The starting design is an antibody Fv modelled against a DUF2769 domain-containing protein from Methanoregula, which it meets with its heavy-chain CDRs, CDR-L1 and CDR-L3.

Target sequence: MMKPDTTKVEDSDANVQTCMKYCGSCPSYRQNALSRYEPGWLFCSRGTSAAPRMKEAGCFCPACELFARHSLVIGHFCERH

Starting design: VH: QVQLVQSGAEVKKPGSSVKVSCKASGGTLSDDFVSWVRQAPGQGLEWMGWILPIGGITNYAQKFQGRVIITADESSNTAYMELNSLKSEDTAVYYCAKIPTGYSRRNDNNLTGVLDIWGQGTMVTVSS VL: DIVLTQTPLSLPVSLGDQASISCRSSQSVPKFYGYPYLHWYLQKPGQSPKLLIYKVSNRYSGVPDRFSGSGSGTDFTLKISRVEAEDLGVYFCSQTRSGFIVTFGAGTKLELK

A model of the two together, with the target as the first chain:
């Protein structure tokens, strides 16, 4: 599986707010309690979660404004690859 | 398996509004996107927008921005599409369809981003 | 925006013929999770569209193996090895891009000669 490119999205407060809108409801985020780990948000800029043994569920990244704006092509940024 | 059942046909006058419902049975809408697509008589398919019910997030096609309002009611497991300021060219069959999100990225054959289950369609006729 | 151009718009056939439908994209079709999200739907007369092929070449559940999809970049093809009466209708190619924005081709009507 190709690794996601995390260099295209700026680590800014505005981008965190956008991410929280989508990731807060995301099945993979909720089911793995990603709020307990670092980074807490904006995985498409900050890299994967430190959460152990993540289970894949649903991914909302392809629907996210940041995904479209920055022409991202691979979701599941929170998950290890 | 989830089924999508839409409200019945409507006849409307120009300048009025229509609100079409799309109720899921056999499953919940909450974690899946609900998309709306229309088809004018004898014409092709035209995507209008979607809603993610769990978060209330919407995305509208540019053509319909400002005229379409897509909503969802999780308690009734129903999505709605409202189209305002109707014109004769809005005469069409309106479909709801699901975009699934619960598939593993390890499965190369996942259906994320496709319209896998469609409602039966709702004919809306706009005539004076 | 991505424009999908289908050819032909009408495809008259006899039962048992091989059929081939083209879908050309104005830009390379975006990939999600490393795969192009180019799909095919069939709308039989009086029915809702139904998913036929997703991600270029994957048959949806219940779709017979006489249907195959191929292509990459901007050029995609749906083939039916032996047309049956139940295959008649309008075929739409579709692509999903970032933001789950969906576009459709104009359709190809598969009909008897």

All structures and outcomes here are computed rather than measured, so real binding may differ. Binder residues carry H: or L: for the heavy or light chain, target residues have no prefix, and numbering is sequential along each chain.

H:Phe33, H:Leu52, H:Ile54 and H:Thr101 gather around the target's Phe60, while H:Trp50 and L:Phe100 lie against Ala63. The light chain also reaches Pro62, Phe67, Ala68 and His76. Salt bridges join H:Asp31 to Arg30, and H:Arg105 and H:Arg106 to Glu56. Each round edits the best design so far, the incumbent, and edits carry forward only if they improve on it.

Round 1. What does H:Leu52Asp do in CDR-H2?

Prediction: It is expected to reduce affinity. Leucine rests against Phe60, and with aspartate the binder has no reliable pose. A short, charged side chain is probably a poor partner for that nonpolar ring.

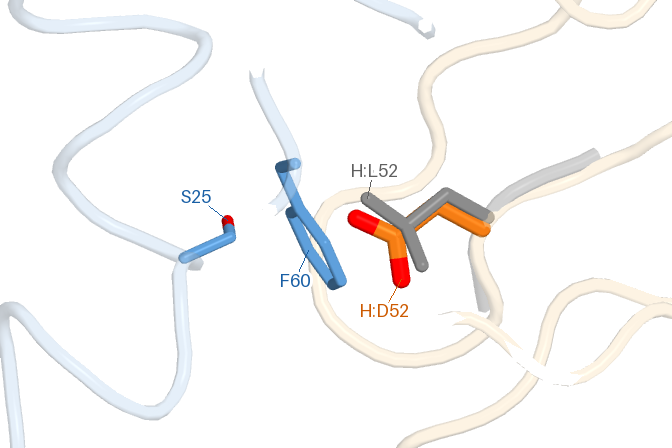
H:Leu52Asp, with the old side chain gray, the new one orange, and the target's Ser25 and Phe60 blue. Each close-up shows one of several predicted models, with close polar atoms joined by dashes; the text follows the consensus of the predictions, so the two can differ.

Round 2. How do H:Asp31Leu, L:Gly34Ile and L:Gly99Ser fare together?

Prediction: Affinity is expected to stay about the same, so the incumbent stands. H:Leu31 trades the Arg30 salt bridge for contact with Pro27, and position L:34 has no steady partner either way. L:Ser99 keeps a backbone hydrogen bond with Pro62 and adds a bond to the Ala63 backbone. Gains and losses may cancel.

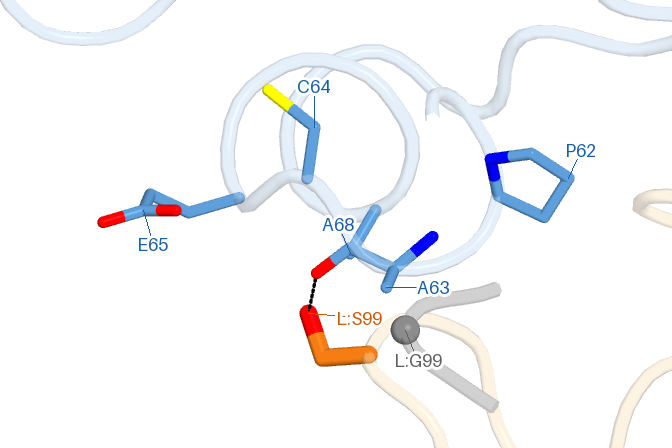
L:Gly99Ser beside the target's Pro62, Ala63 and Glu65.

Round 3. What follows from H:Trp50Phe?

Prediction: Reduced affinity is expected. Tryptophan lies against Ala63, whereas the variant cannot be placed with confidence. The smaller ring may fill the space over this small target residue less well.

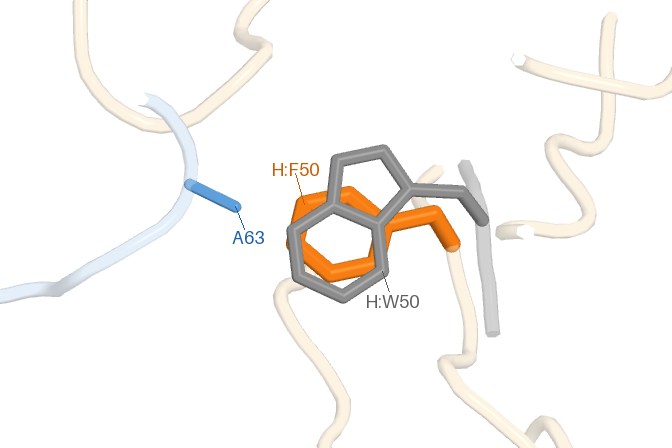
H:Trp50Phe with the target's Ala63.

Round 4. What happens with H:Leu52Asp, H:Ile54Leu and H:Arg105Ser?

Prediction: The set is expected to reduce affinity. The original residues contact Phe60, Ser25 and Glu56, and no dependable pose emerges without them. H:Leu52Asp is unfavorable alone and could suffice to explain this.

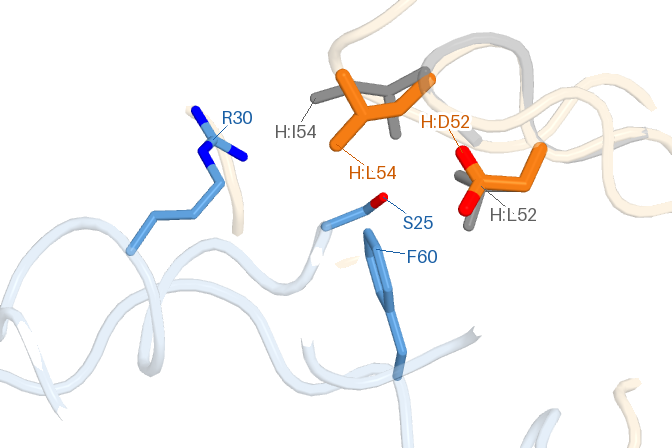
H:Ile54Leu and H:Leu52Asp, laid onto the earlier pose, near Ser25, Arg30 and Phe60.

Round 5. What is the effect of L:Gly99Arg in CDR-L3?

Prediction: This edit is expected to enhance affinity, and the variant becomes the incumbent. Glycine offers only its backbone hydrogen bond with Pro62. Arginine keeps that, forms a salt bridge with Glu65, hydrogen-bonds to Tyr22 and the Ala63 backbone, and lies along Ala63, Cys64, Glu65 and Ala68. Its long stem and positive tip appear to suit a stretch of small residues with an acid among them.

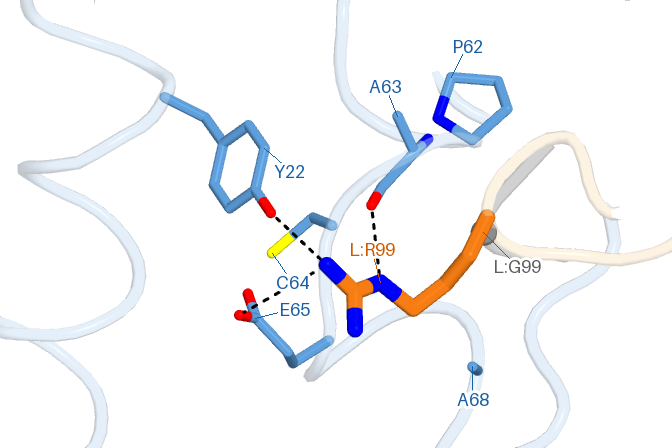
L:Gly99Arg among Tyr22, Pro62, Ala63 and Glu65.

Round 6. How does the design respond to H:Tyr103His, H:Arg105Phe and L:Tyr33Thr?

Prediction: Together they are expected to reduce affinity. In the incumbent, H:Arg105 forms a salt bridge with Glu79 and hydrogen bonds with Glu56, Arg80 and His81; phenylalanine retains only packing against His76. L:Tyr33 engages the stretch from Val73 to His76, but threonine just grazes Ile74. Position H:103 is marginal either way, so the other edits are likelier causes.

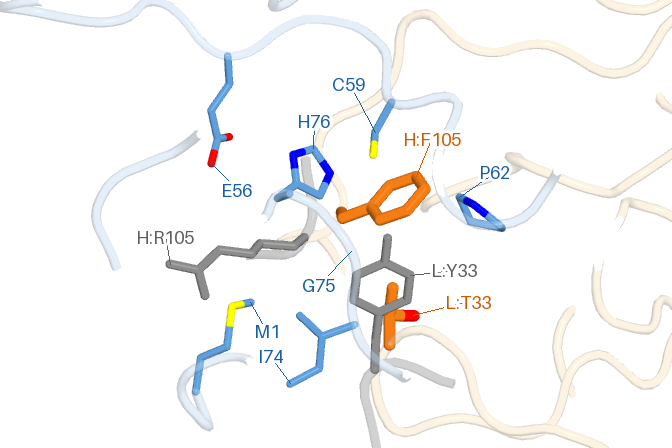
H:Arg105Phe and L:Tyr33Thr near Glu56, Ile74, Gly75 and His76.

Round 7. What comes of H:Ser104Val, H:Thr112Ser and L:Arg99Glu?

Prediction: Affinity is expected to be greatly reduced, and the pose becomes uncertain. Glutamate would bring a like charge toward Glu65, and valine lacks the hydroxyl for serine's hydrogen bond to Glu56. Either could matter, while H:Thr112 only skims Pro62 to begin with.

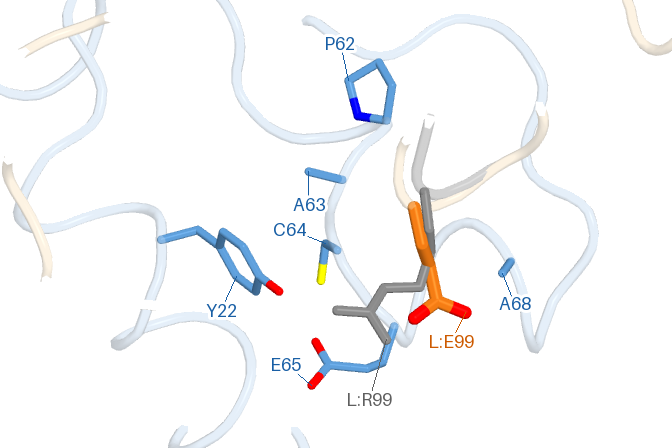
L:Arg99Glu with Tyr22, Ala63 and Glu65.

Round 8. Where do H:Asp32Tyr, L:Phe32Tyr and L:Ser98Ala lead?

Prediction: They are expected to enhance affinity, and all are carried forward. L:Ala98 touches both Phe67 and Ala68, where the incumbent's serine reaches only Ala68, so a methyl group may suit this nonpolar patch. Either ring at L:32 meets Phe67 and Val73. Position H:32 still has no lasting contact, though nearby H:Ser30 gains a backbone hydrogen bond to Arg30. No edit can be credited separately.

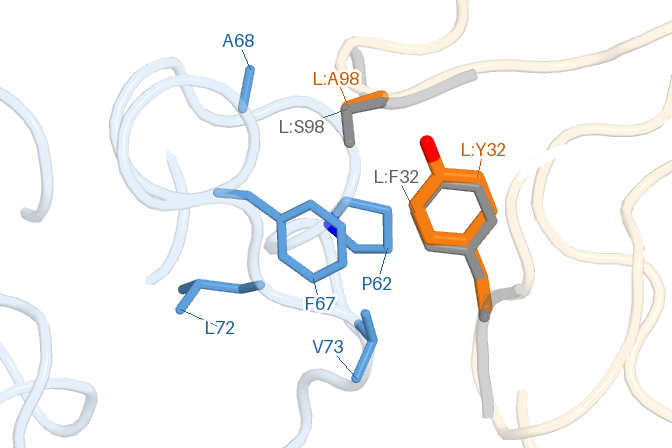
L:Phe32Tyr and L:Ser98Ala beside Phe67, Ala68 and Val73.

Round 9. What about H:Gly55Glu, H:Gly102Tyr and L:Tyr32Phe?

Prediction: Enhanced affinity is expected, making this the new incumbent. The glycines offer little or no contact. H:Glu55 now rests against Lys21 and Ser25 and hydrogen-bonds to the latter, while H:Tyr102 leans on Ala57. Position L:32 returns to phenylalanine with the same partners. The added side chains plausibly extend the interface, although neither is tested alone.

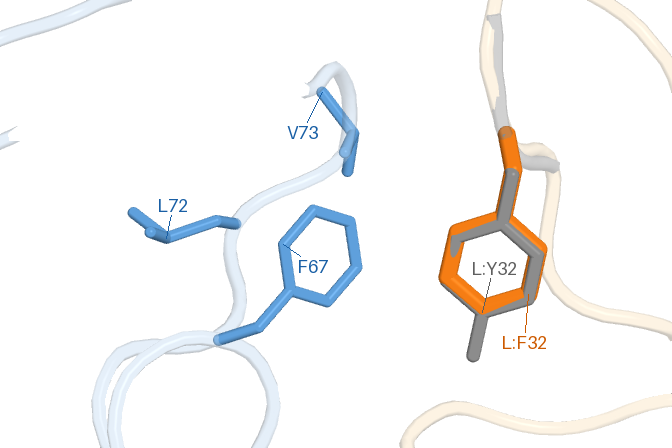
L:Tyr32Phe near Phe67, Leu72 and Val73.

Round 10. What does H:Phe33Pro do in CDR-H1?

Prediction: Proline is expected to reduce affinity. Phenylalanine spans Phe60 and Ala63, but proline reaches only Phe60. H:Asp31 also loses Pro27, H:Ile54 loses Phe60, and H:Glu55 loses its bond to Ser25, suggesting that the ring helps seat the surrounding loops.

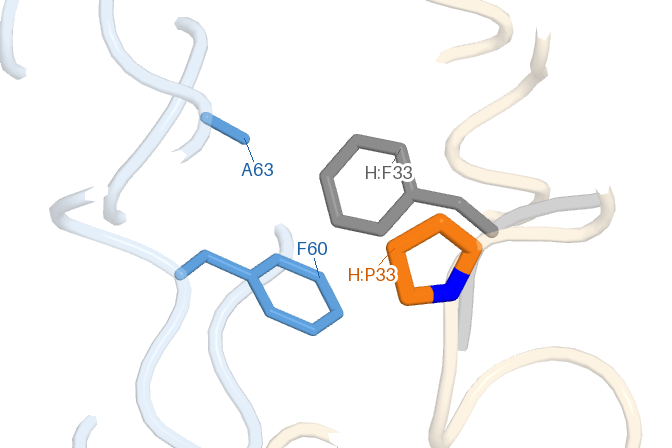
H:Phe33Pro with Phe60 and Ala63.

Round 11. How does L:Lys31Glu fare in CDR-L1?

Prediction: The charge reversal is expected to reduce affinity. Both side chains merely brush Val73, so the contacts do not explain the result.

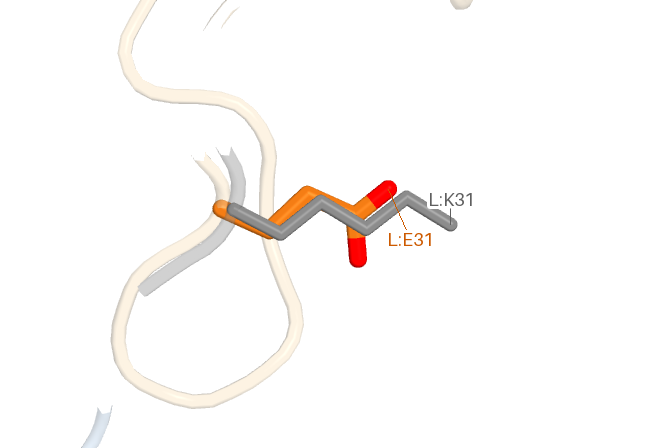
L:Lys31Glu, with no target residue close enough to be drawn.

Round 12. What if H:Phe33Pro, H:Leu52Ile and L:Lys31Glu are combined?

Prediction: A large reduction in affinity is expected. The contact losses of round 10 recur, and L:Glu31 has no steady partner, although H:Ile52 keeps Phe60 and adds Tyr22. The proline and glutamate penalties may add up, leaving isoleucine's own effect unknown.

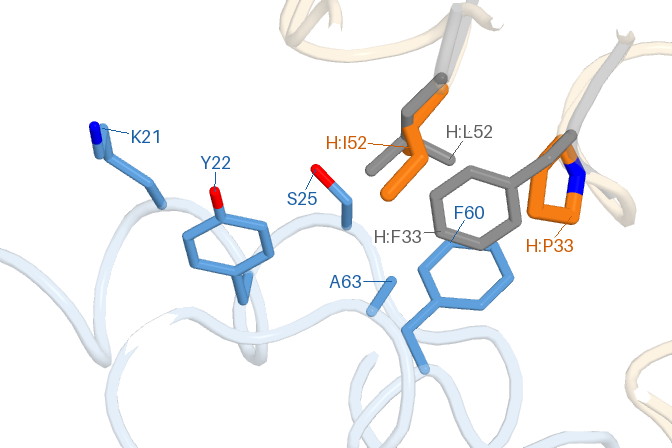
H:Leu52Ile and H:Phe33Pro near Tyr22, Phe60 and Ala63.

Round 13. What results from H:Trp50Thr, H:Ser104Tyr and H:Arg105Ile?

Prediction: These edits are expected to reduce affinity sharply. No trustworthy pose remains to inspect, but they remove the ring over Ala63, the serine bonded to Glu56 and the charge paired with Glu79. A need for bulk at H:50 would agree with round 3.

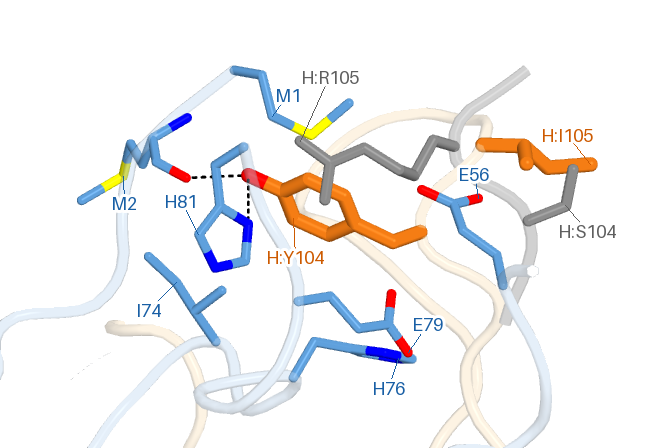
H:Arg105Ile and H:Ser104Tyr near Glu56, His76, Glu79 and His81.

Round 14. How do H:Glu55Gly, L:Arg99Gly and L:Phe100Trp compare with the incumbent?

Prediction: Much reduced affinity is expected. H:Gly55 loses the Ser25 hydrogen bond, and L:Gly99 keeps only its backbone bond with Pro62. Tryptophan, like phenylalanine, covers Pro62 and Ala63. Undoing round 5 probably accounts for part of the drop.

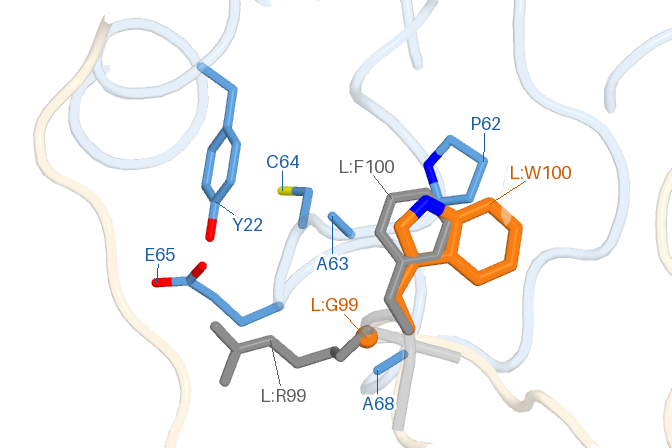
L:Arg99Gly and L:Phe100Trp beside Tyr22, Pro62, Ala63 and Glu65.

Round 15. What do H:Leu52Tyr, H:Arg105Ser and L:Arg99Trp bring?

Prediction: They are expected to reduce affinity greatly, and the binder's placement is unresolved. The positive partners of Glu79 and Glu65 both disappear, and tyrosine may crowd leucine's spot beside Phe60. These effects cannot be separated.

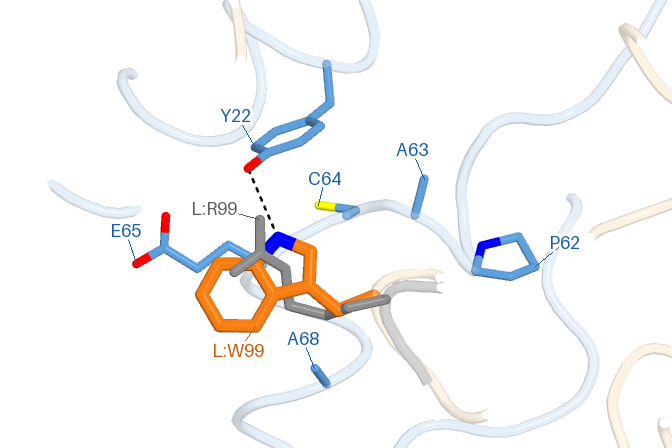
L:Arg99Trp with Tyr22, Ala63, Glu65 and Ala68.

Round 16. What does L:Phe100Leu do by itself?

Prediction: Leucine is expected to reduce affinity. It meets Pro62 and Ala63 just as phenylalanine does, so no lost partner explains the result. A flat ring may simply fit more closely against the proline.

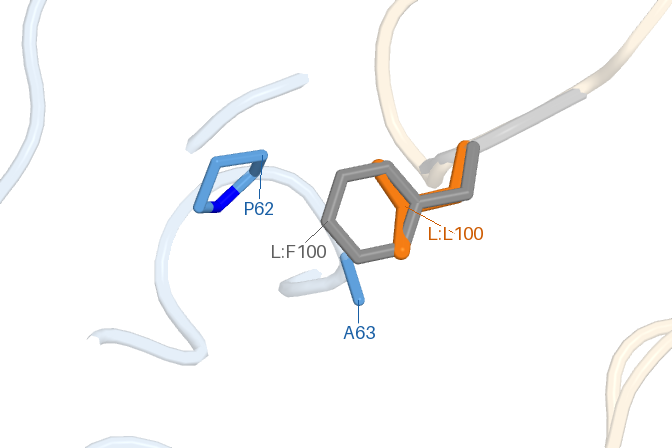
L:Phe100Leu beside Pro62 and Ala63.

Round 17. What happens with H:Thr101Phe, L:Ala98Pro and L:Phe100Tyr?

Prediction: Affinity is expected to be strongly reduced. H:Thr101 touches Gly58 and Phe60 and pairs its backbone with that of Cys59; phenylalanine touches Pro27 and Phe60 without that hydrogen bond. The edited light-chain positions keep their partners, though L:Phe32 loses Val73. Bulk at H:101 may displace the backbone, but the proline or the added hydroxyl could also contribute.

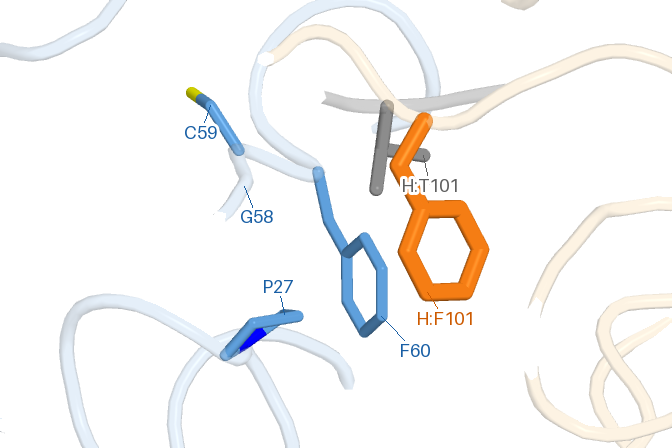
H:Thr101Phe near Pro27, Gly58, Cys59 and Phe60.

Round 18. What is the outcome of H:Tyr102Phe, H:Ser104Asn and L:Phe100Ser?

Prediction: The combination is expected to reduce affinity by a wide margin, and it yields no reliable pose. The original residues contact Ala57, Glu56, Pro62 and Ala63. Given round 16, losing the ring at L:100 is a plausible contributor.

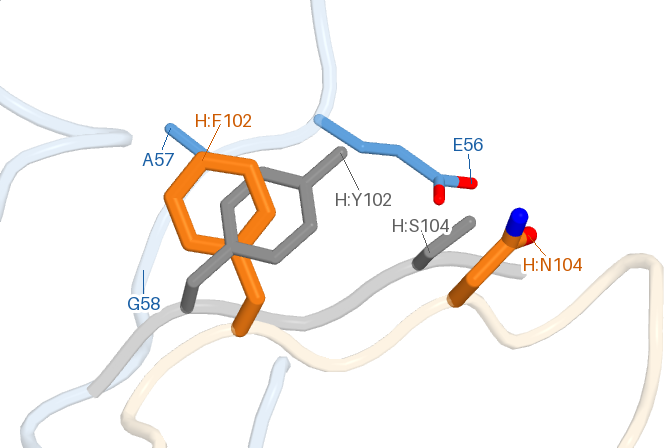
H:Tyr102Phe and H:Ser104Asn with Glu56, Ala57 and Gly58.

The best design overall is the incumbent from round 9: VH: QVQLVQSGAEVKKPGSSVKVSCKASGGTLSDYFVSWVRQAPGQGLEWMGWILPIEGITNYAQKFQGRVIITADESSNTAYMELNSLKSEDTAVYYCAKIPTYYSRRNDNNLTGVLDIWGQGTMVTVSS VL: DIVLTQTPLSLPVSLGDQASISCRSSQSVPKFYGYPYLHWYLQKPGQSPKLLIYKVSNRYSGVPDRFSGSGSGTDFTLKISRVEAEDLGVYFCSQTRARFIVTFGAGTKLELK

It differs from the start by H:Asp32Tyr, H:Gly55Glu, H:Gly102Tyr, L:Ser98Ala and L:Gly99Arg. Together these are expected to enhance affinity greatly, though the interface is modelled with only moderate confidence.

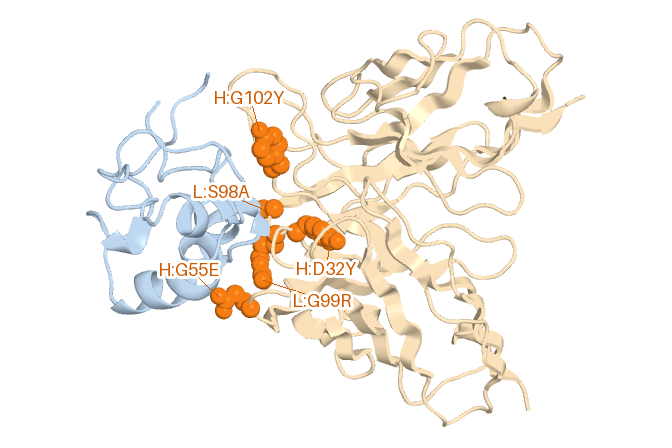
The final complex, with the target pale blue, the binder pale orange, and side chains that differ from the start as orange spheres.

Against this target, the predictions favor a nonpolar core over Phe60, Pro62 and Ala63: phenylalanine at H:33 and L:100, tryptophan at H:50 and leucine at H:52. Beside that core they favor arginine at L:99, reaching Glu65 and Tyr22, the only gain traced to a single edit.

Evidence from combined edits is less direct. It supports keeping H:Thr101 against the Cys59 backbone, H:Ser104 and H:Arg105 by the acidic Glu56 and Glu79, and L:Tyr33 along Val73 to His76. It also supports alanine at L:98 beside Phe67, glutamate at H:55 by Ser25 and tyrosine at H:102 on Ala57.

The predictions disfavor an acid beside Phe60, smaller side chains in place of the core aromatics, glutamate at L:31, and combinations that strip away the arginines facing the target's glutamates.